User: How does this starting minibinder sit on its target, a putative PIN family toxin component of a toxin-antitoxin system from the TACK group?

Target: MPSSRKRVPKAVLDTNVWVSALIWGGRPSEVVHAAEDGMIKIFASKEIIEEISQVLEYPKIKRVYEAAGMRHEELIETIIGISKLVNASLKVTLIAERPADDKFIECALAAGAGYIVSGDRHLLKKAGYEKIRIVPVGEFLGILKK

Starting design: MSKEEEFEKKMPDFEELFELADEIFELIKKAREAGATPEEIAELFREAREEWRKRNGSDYLDILRMAIEKKIEKLKESQ

Backbone model:
């Protein structure tokens, strides 16, 4: 007899998806809300958190979220609170055009995550690695609704 | 090269995000010039997010843009 209970999807979000979700909302924020509702599990690594922190310190970004009443520390605390943190000790060299993007695959491997949710064309051109699918936000949300 | 230019060169993946941030900041700046307080700006962000949750299919950024523009118009009418 088939089980009526399904395991929740495990996902890694790229940095752009995180920053968009926290500052703008929109479709990226629906992914974060799905994690808060227990529909998915989101994983992050130290390397991913560090990149997000660097982007949030960029003056063009900082002035927007500060005008919206947010602080850098609160945004980082939110990401950490939503995520399951993993040590991504295995390093790969898979994205020659953007080696910094290998960290998302490394995190997904360490987490046993089946998805990387990204708006980055270089990651999306990879489309996948082993059992990991790399999909845009809209496609990922469509998967959750079915 | 300025610190901002050096940082942008290191992070080319985010050019679209940075352009969007500049666009929204220019609207925020116009609202502040029209008399909006920082607290009013933060409330516009919260209200836009709440309205977006009520409307299927609407782009959050369009809702936010229209909310800021509406605030600017109201402030100019009261002057």
């Amino acid at each position: 007899m088939p089980s009526s209970r399904k395991r929740v999807p495990k996902a890694v979000l790229d940095t752009n998806v995180w920053v968009s979700a926290l500052i703008w909302g929109g479709r990226p924020s629906e992914v974060v809300h799905a994690a808060e509702d227990g529909m998915i599990k989101i994983f992050a690594s130290k390397e991913i958190i560090e990149e997000i922190s660097q982007v949030l310190e960029y003056p063009k970004i900082k002035r927007v979220y500060e005008a919206a009443g947010m602080r850098h520390e609160e945004l980082i605390e939110t990401i950490i609170g939503i995520s399951k943190l993993v040590n991504a000790s295995l390093k790969v060299t898979l994205i020659a055009e953007r080696p910094a993007d290998d960290k998302f695959i490394e995190c997904a491997l360490a987490a046993g995550a089946g998805y990387i949710v990204s708006g980055d064309r270089h990651l999306l051109k990879k489309a996948g690695y082993e059992k990991i699918r790399i999909v845009p936000v809209g496609e990922f949300l469509g998967i959750l609704k079915k | 090269m300025s610190k901002e230019e050096e940082f942008e060169k290191k992070m080319p993946d985010f050019e679209e995000l940075f352009e969007l941030a500049d666009e929204i900041f220019e609207l925020i700046k116009k609202a502040r010039e029209a008399g909006a307080t920082p607290e009013e700006i933060a409330e516009l962000f919260r209200e836009a997010r709440e309205e977006w949750r009520k409307r299927n299919g609407s782009d959050y950024l369009d809702i936010l843009r229209m909310a800021i523009e509406k605030k600017i118009e109201k402030l100019k009418e009261s002057q």

Model: The structures and outcomes here are all model predictions, with no experimental test behind them. The binder's first helix rests against target Y58, and the following loop sets F14 against target T15, N16, E51 and V55. Binder L17, L20, A21 and I24 in helix 2 gather around target W24, joined by Y60 and L61 from helix 4. Helix 3 reaches from target A67 to H33, while binder E8, D13 and D22 form salt bridges. This is the first baseline.

User: What happens with D to Y at position 13 and D to W at position 22?

Model: The design ranks lower. Loop residue D13 pairs with target R98, and helix 2 residue D22 with target K60 and R63. Uncharged rings cannot make those salt bridges, a plausible cause, though the new pose is too uncertain to confirm it.

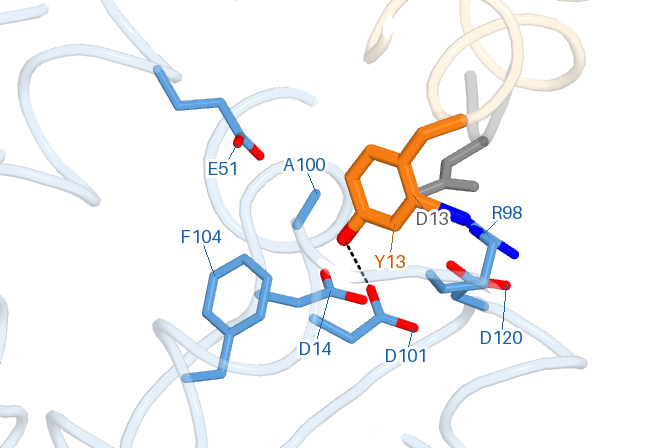
D to Y at position 13, with the old side chain gray, the new one orange and target residues, including R98, D101 and D120, blue. Each close-up shows one of several predicted models, with close polar atoms joined by dashes; some don't hold up in repeat predictions, and the text doesn't count them.

User: And M to Y at position 11?

Model: It ranks higher and becomes the baseline. In the loop after helix 1, M11 only grazes target Q54 and V55. Tyrosine lies against target E51 and V55 and hydrogen-bonds to Q54, so a ring with a polar tip seems to suit this partly polar patch. Binder F45 also gains contact with target V64.

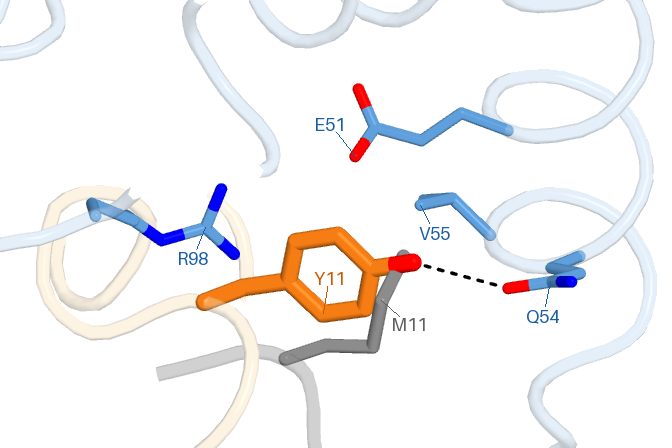
M to Y at position 11, beside target E51, Q54 and V55.

User: What about L to E at position 20 with A to V at position 42?

Model: That ranks far lower, with no reliable placement. In the baseline, L20 meets target W24, and A42 in helix 3 meets target A68. A charge beside the tryptophan or a branched side chain against the alanine could be responsible.

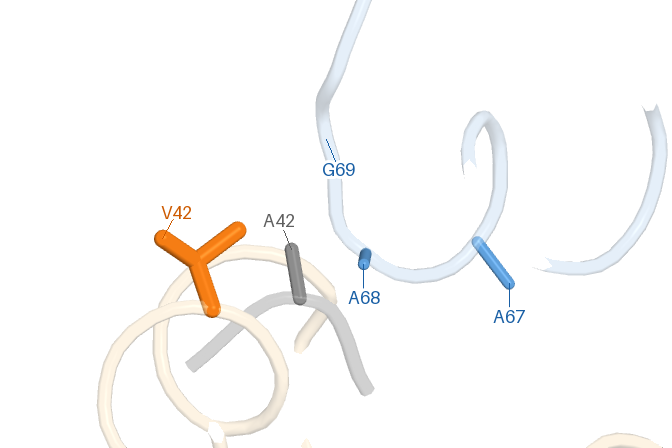
A to V at position 42, near target A67, A68 and G69.

User: How about F to V at position 18 and Y to W at position 60?

Model: The pair ranks much lower. In helix 2, F18 covers target Y58 and I61; the smaller valine trades I61 for target K60. Binder W60 keeps target W24 and G25, adding G26 and a hydrogen bond to the W24 backbone. Losses elsewhere, including binder E8's salt bridge to target K60, may outweigh that.

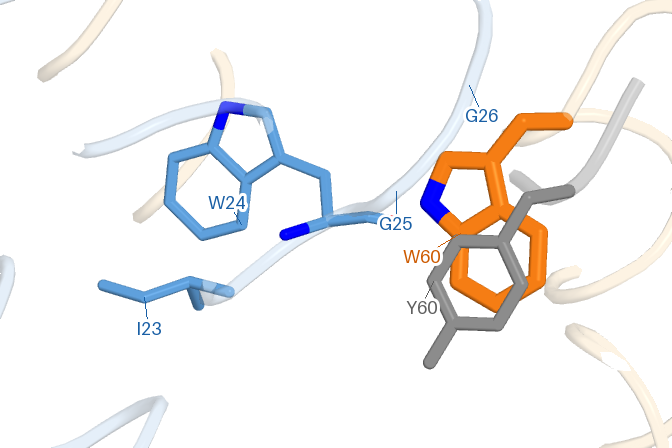
Y to W at position 60, alongside target I23 through G26.

User: What comes of F to L at position 7 and A to I at position 21?

Model: This design ranks far lower, and its pose is uncertain. Baseline F7 in helix 1 leans on target Q54 and Y58, and A21 on target W24. Losing the ring or crowding the tryptophan might each hurt.

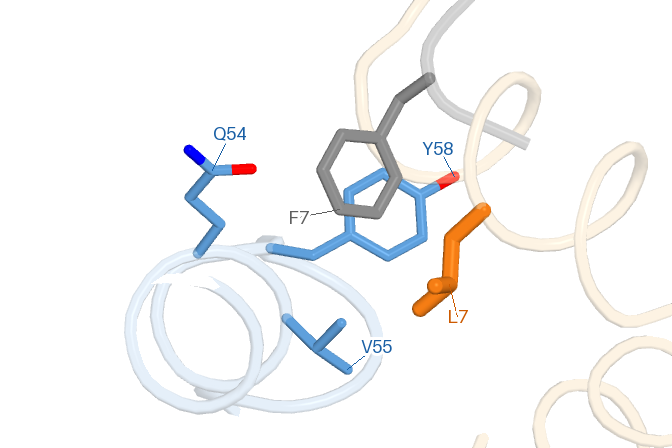
F to L at position 7, overlaid on the baseline pose by target Q54, V55 and Y58.

User: And F to K at position 25, I to V at position 28 and W to Y at position 52?

Model: Together they rank far lower, leaving no dependable pose. Binder F25 and I28 in helix 2 touch target R63 and A67 respectively, and W52 in helix 3 covers target G26 and E30. Each replacement offers less nonpolar surface, and lysine may also repel R63.

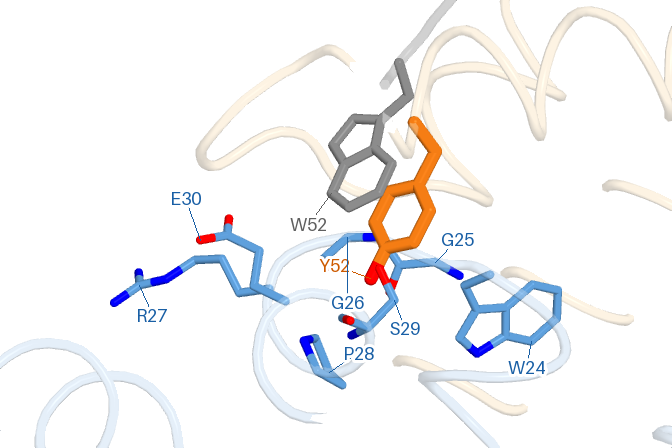
W to Y at position 52, overlaid on the baseline pose by target W24 through E30.

User: What does A to M at position 21 do alone?

Model: It ranks far lower. Alanine fits against target W24, whereas the methionine design cannot be placed with confidence. The longer side chain may be hard to accommodate in this baseline, but no contacts show why.

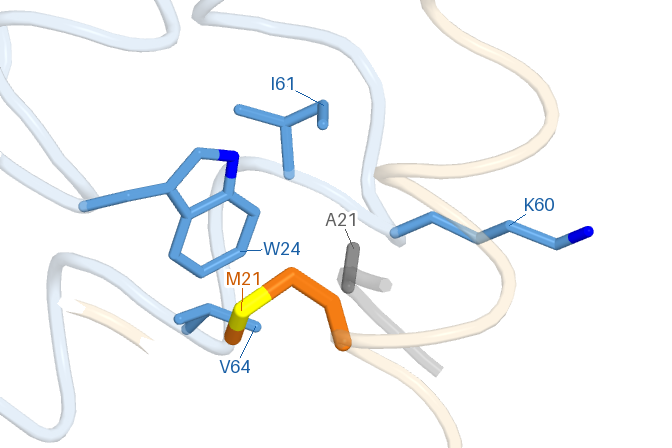
A to M at position 21, overlaid on the baseline pose among target W24, K60, I61 and V64.

User: And F to L at position 7 by itself?

Model: That alone ranks far lower. Leucine keeps target Y58 but loses Q54, and binder Y11 slips off target V55. The broad ring probably both spans this patch and supports the neighbouring loop.

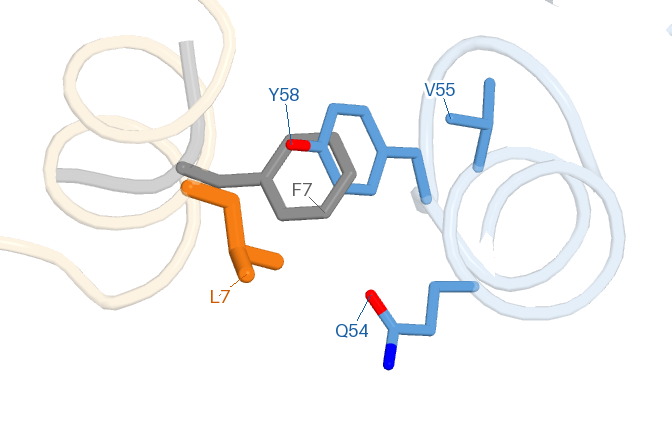
F to L at position 7, facing target Q54, V55 and Y58.

User: What about L to M at position 17, I to Y at position 41 and A to E at position 42?

Model: The result ranks lower, and the binder shifts. M17 keeps target W24 but exchanges V19 and I61 for V64. In helix 3, positions 41 and 42 lose their hold on target A67 and A68, which may prefer compact nonpolar partners. Helix 1 also rearranges its contacts, with E8 leaving target Y58.

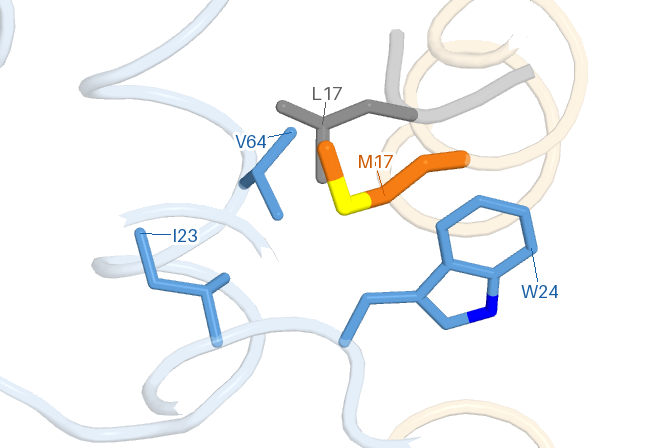
L to M at position 17, with the old binder overlaid on the new pose near target I23, W24 and V64.

User: How do D to E at position 22 and R to L at position 53 fare?

Model: They rank lower. E22 retains the salt bridge to target K60 but loses the one to R63, suggesting that length matters as well as charge. Position 53 in helix 3 only brushes the target, at H33 before and at E30 and H33 after.

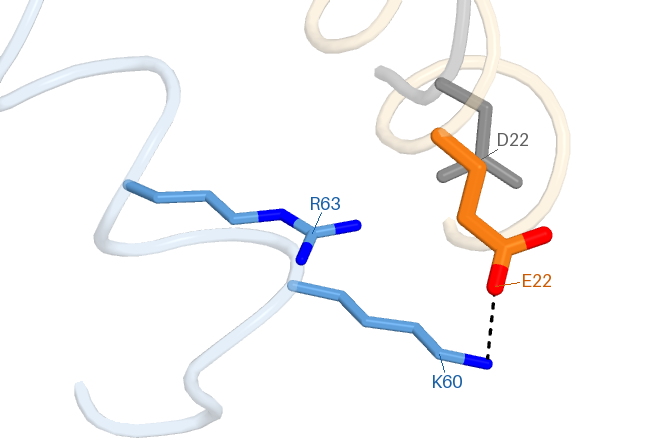
D to E at position 22, beside target K60 and R63.

User: And E to I at position 4, Y to E at position 11 and I to D at position 28?

Model: This set ranks much lower, without a trustworthy pose. It replaces the partners of target Y58, the E51 to V55 patch and A67, respectively. Binder E11 may repel target E51, and D28 would bring charge to a nonpolar contact.

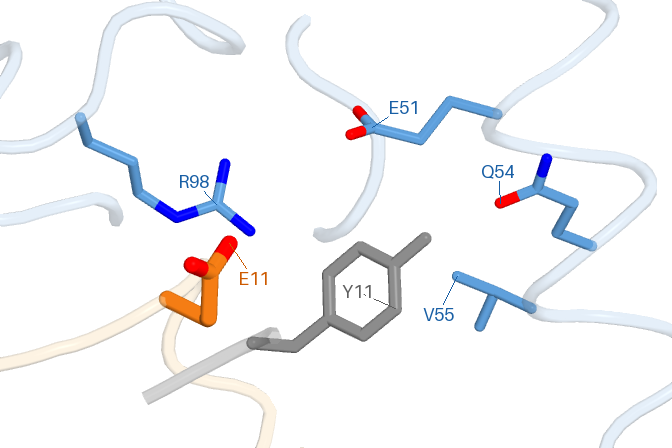
Y to E at position 11, overlaid on the baseline pose by target E51, Q54 and V55.

User: What does R to K at position 49 do?

Model: It ranks about level, so the baseline stays. This helix 3 arginine just skims target M70, and lysine just skims target L22 and G25. With the charge preserved, little seems to be gained or lost.

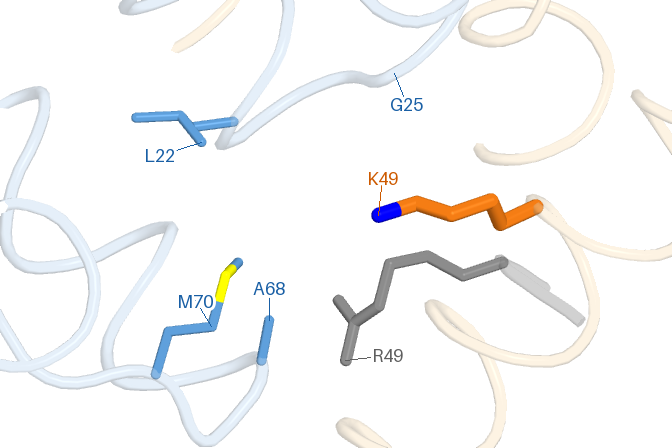
R to K at position 49, near target L22, G25 and M70.

User: What about L to I at position 20, P to W at position 38 and Y to W at position 60?

Model: The combination ranks far lower. I20 still meets target W24, and W38 in helix 3 rests on target A67, which proline hardly reaches. However, W60 loses target G25, and binder L61 loses target W24. Looser packing around that tryptophan may contribute, though no change is isolated.

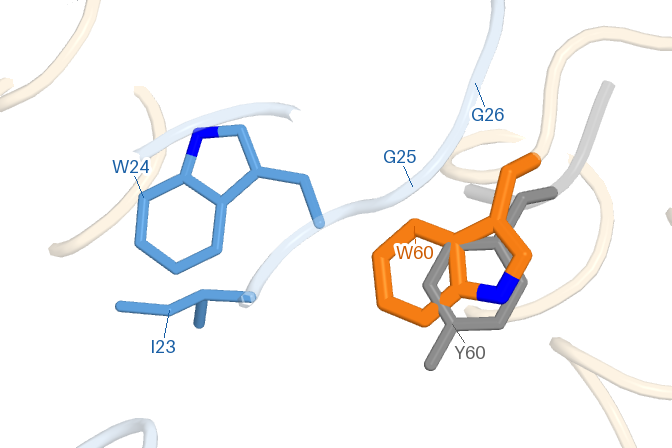
Y to W at position 60, next to target W24, G25 and G26.

User: And K to E at position 3 with N to G at position 56?

Model: This ranks higher, and both changes join Y11 in the baseline. Position 3 is in helix 1 and position 56 in the loop after helix 3. Neither touches the target consistently, before or after, so contacts do not explain the gain.

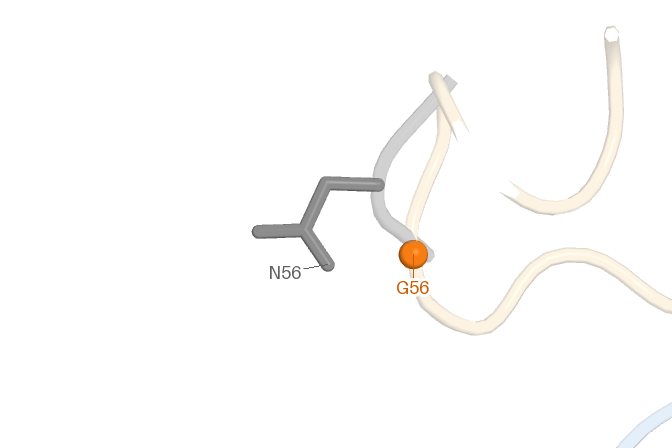
N to G at position 56, with no target residue close enough to draw.

User: How about A to M at position 21 with R to K at position 49?

Model: These rank far lower, and the pose is unresolved. In this baseline, A21 lightly touches target W24, K60, I61 and V64, while R49 hydrogen-bonds to the backbone of target L22 and I23. The earlier single changes point toward methionine as the cause, although lysine could now disturb those bonds.

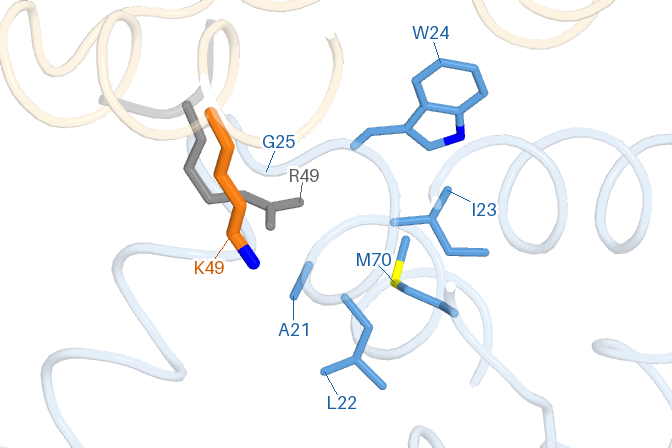
R to K at position 49, near target L22, I23 and W24.

User: What happens with A to M at position 21, S to D at position 58 and Y to F at position 60?

Model: The design ranks higher, and all three are kept. Where alanine makes only glancing contact, M21 nestles among target I23, W24, K60, I61 and V64, while binder L17 gives up W24 and I61. In the loop before helix 4, S58 has no lasting partner, but D58 forms a salt bridge with target R27. Binder F60 stays on target W24 and trades G26 for G25. Since methionine fares badly without these companions, one or both probably help it fit.

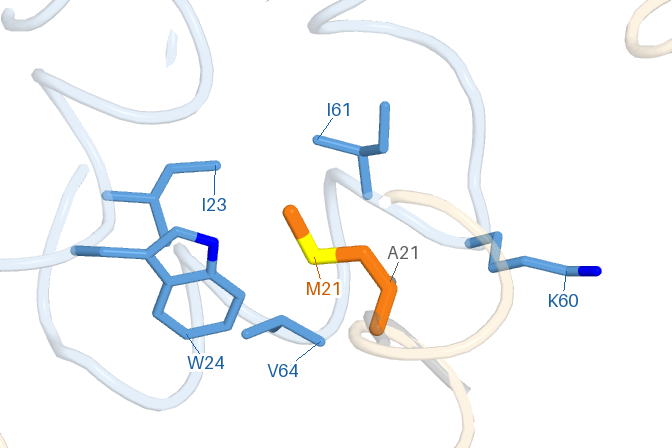
A to M at position 21, among target I23, W24, K60, I61 and V64.

User: Which design is best overall?

Model: That latest one, which ranks far higher than the start and has a confidently predicted interface. It carries E3, Y11, M21, G56, D58 and F60.

Final design: MSEEEEFEKKYPDFEELFELMDEIFELIKKAREAGATPEEIAELFREAREEWRKRGGDDFLDILRMAIEKKIEKLKESQ

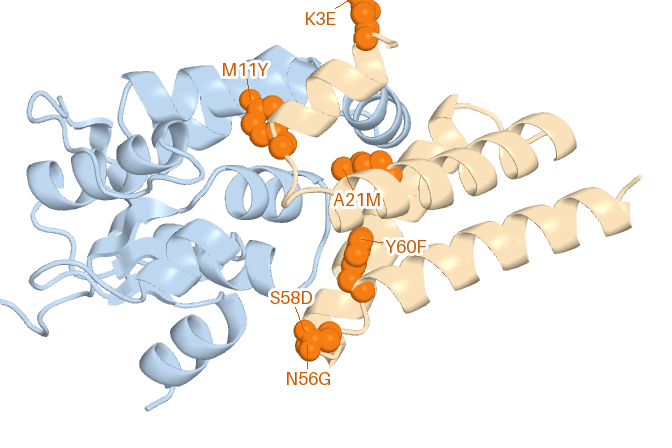
The final complex, with the target pale blue, the binder pale orange and side chains that differ from the start as orange spheres.

User: What does this target want from a binder?

Model: The predictions favor a nonpolar cradle for target W24, built from binder L20, M21, I24, F60, L61 and L64. They also favor aromatic residues at binder positions 7, 11, 14 and 18, along target E51 to I61, with single changes supporting F7 and Y11. Binder I28, I41, A42 and F45 supply nonpolar cover for target V64 to A68, and W52 lies over target G25, G26 and E30.

Around these patches, acidic binder residues meet basic target ones: E4 and E8 with K60, D13 with R121, D22 with K60 and R63, and D58 with R27. Binder R49 adds hydrogen bonds to the target backbone.

The predictions argue against leucine at position 7, and favor M21 only in the design that also has D58 and F60. Charges at positions 11, 20, 25, 28 or 42, tryptophan at 60 and replacements of D22 also look best avoided, though that evidence comes only from combined changes.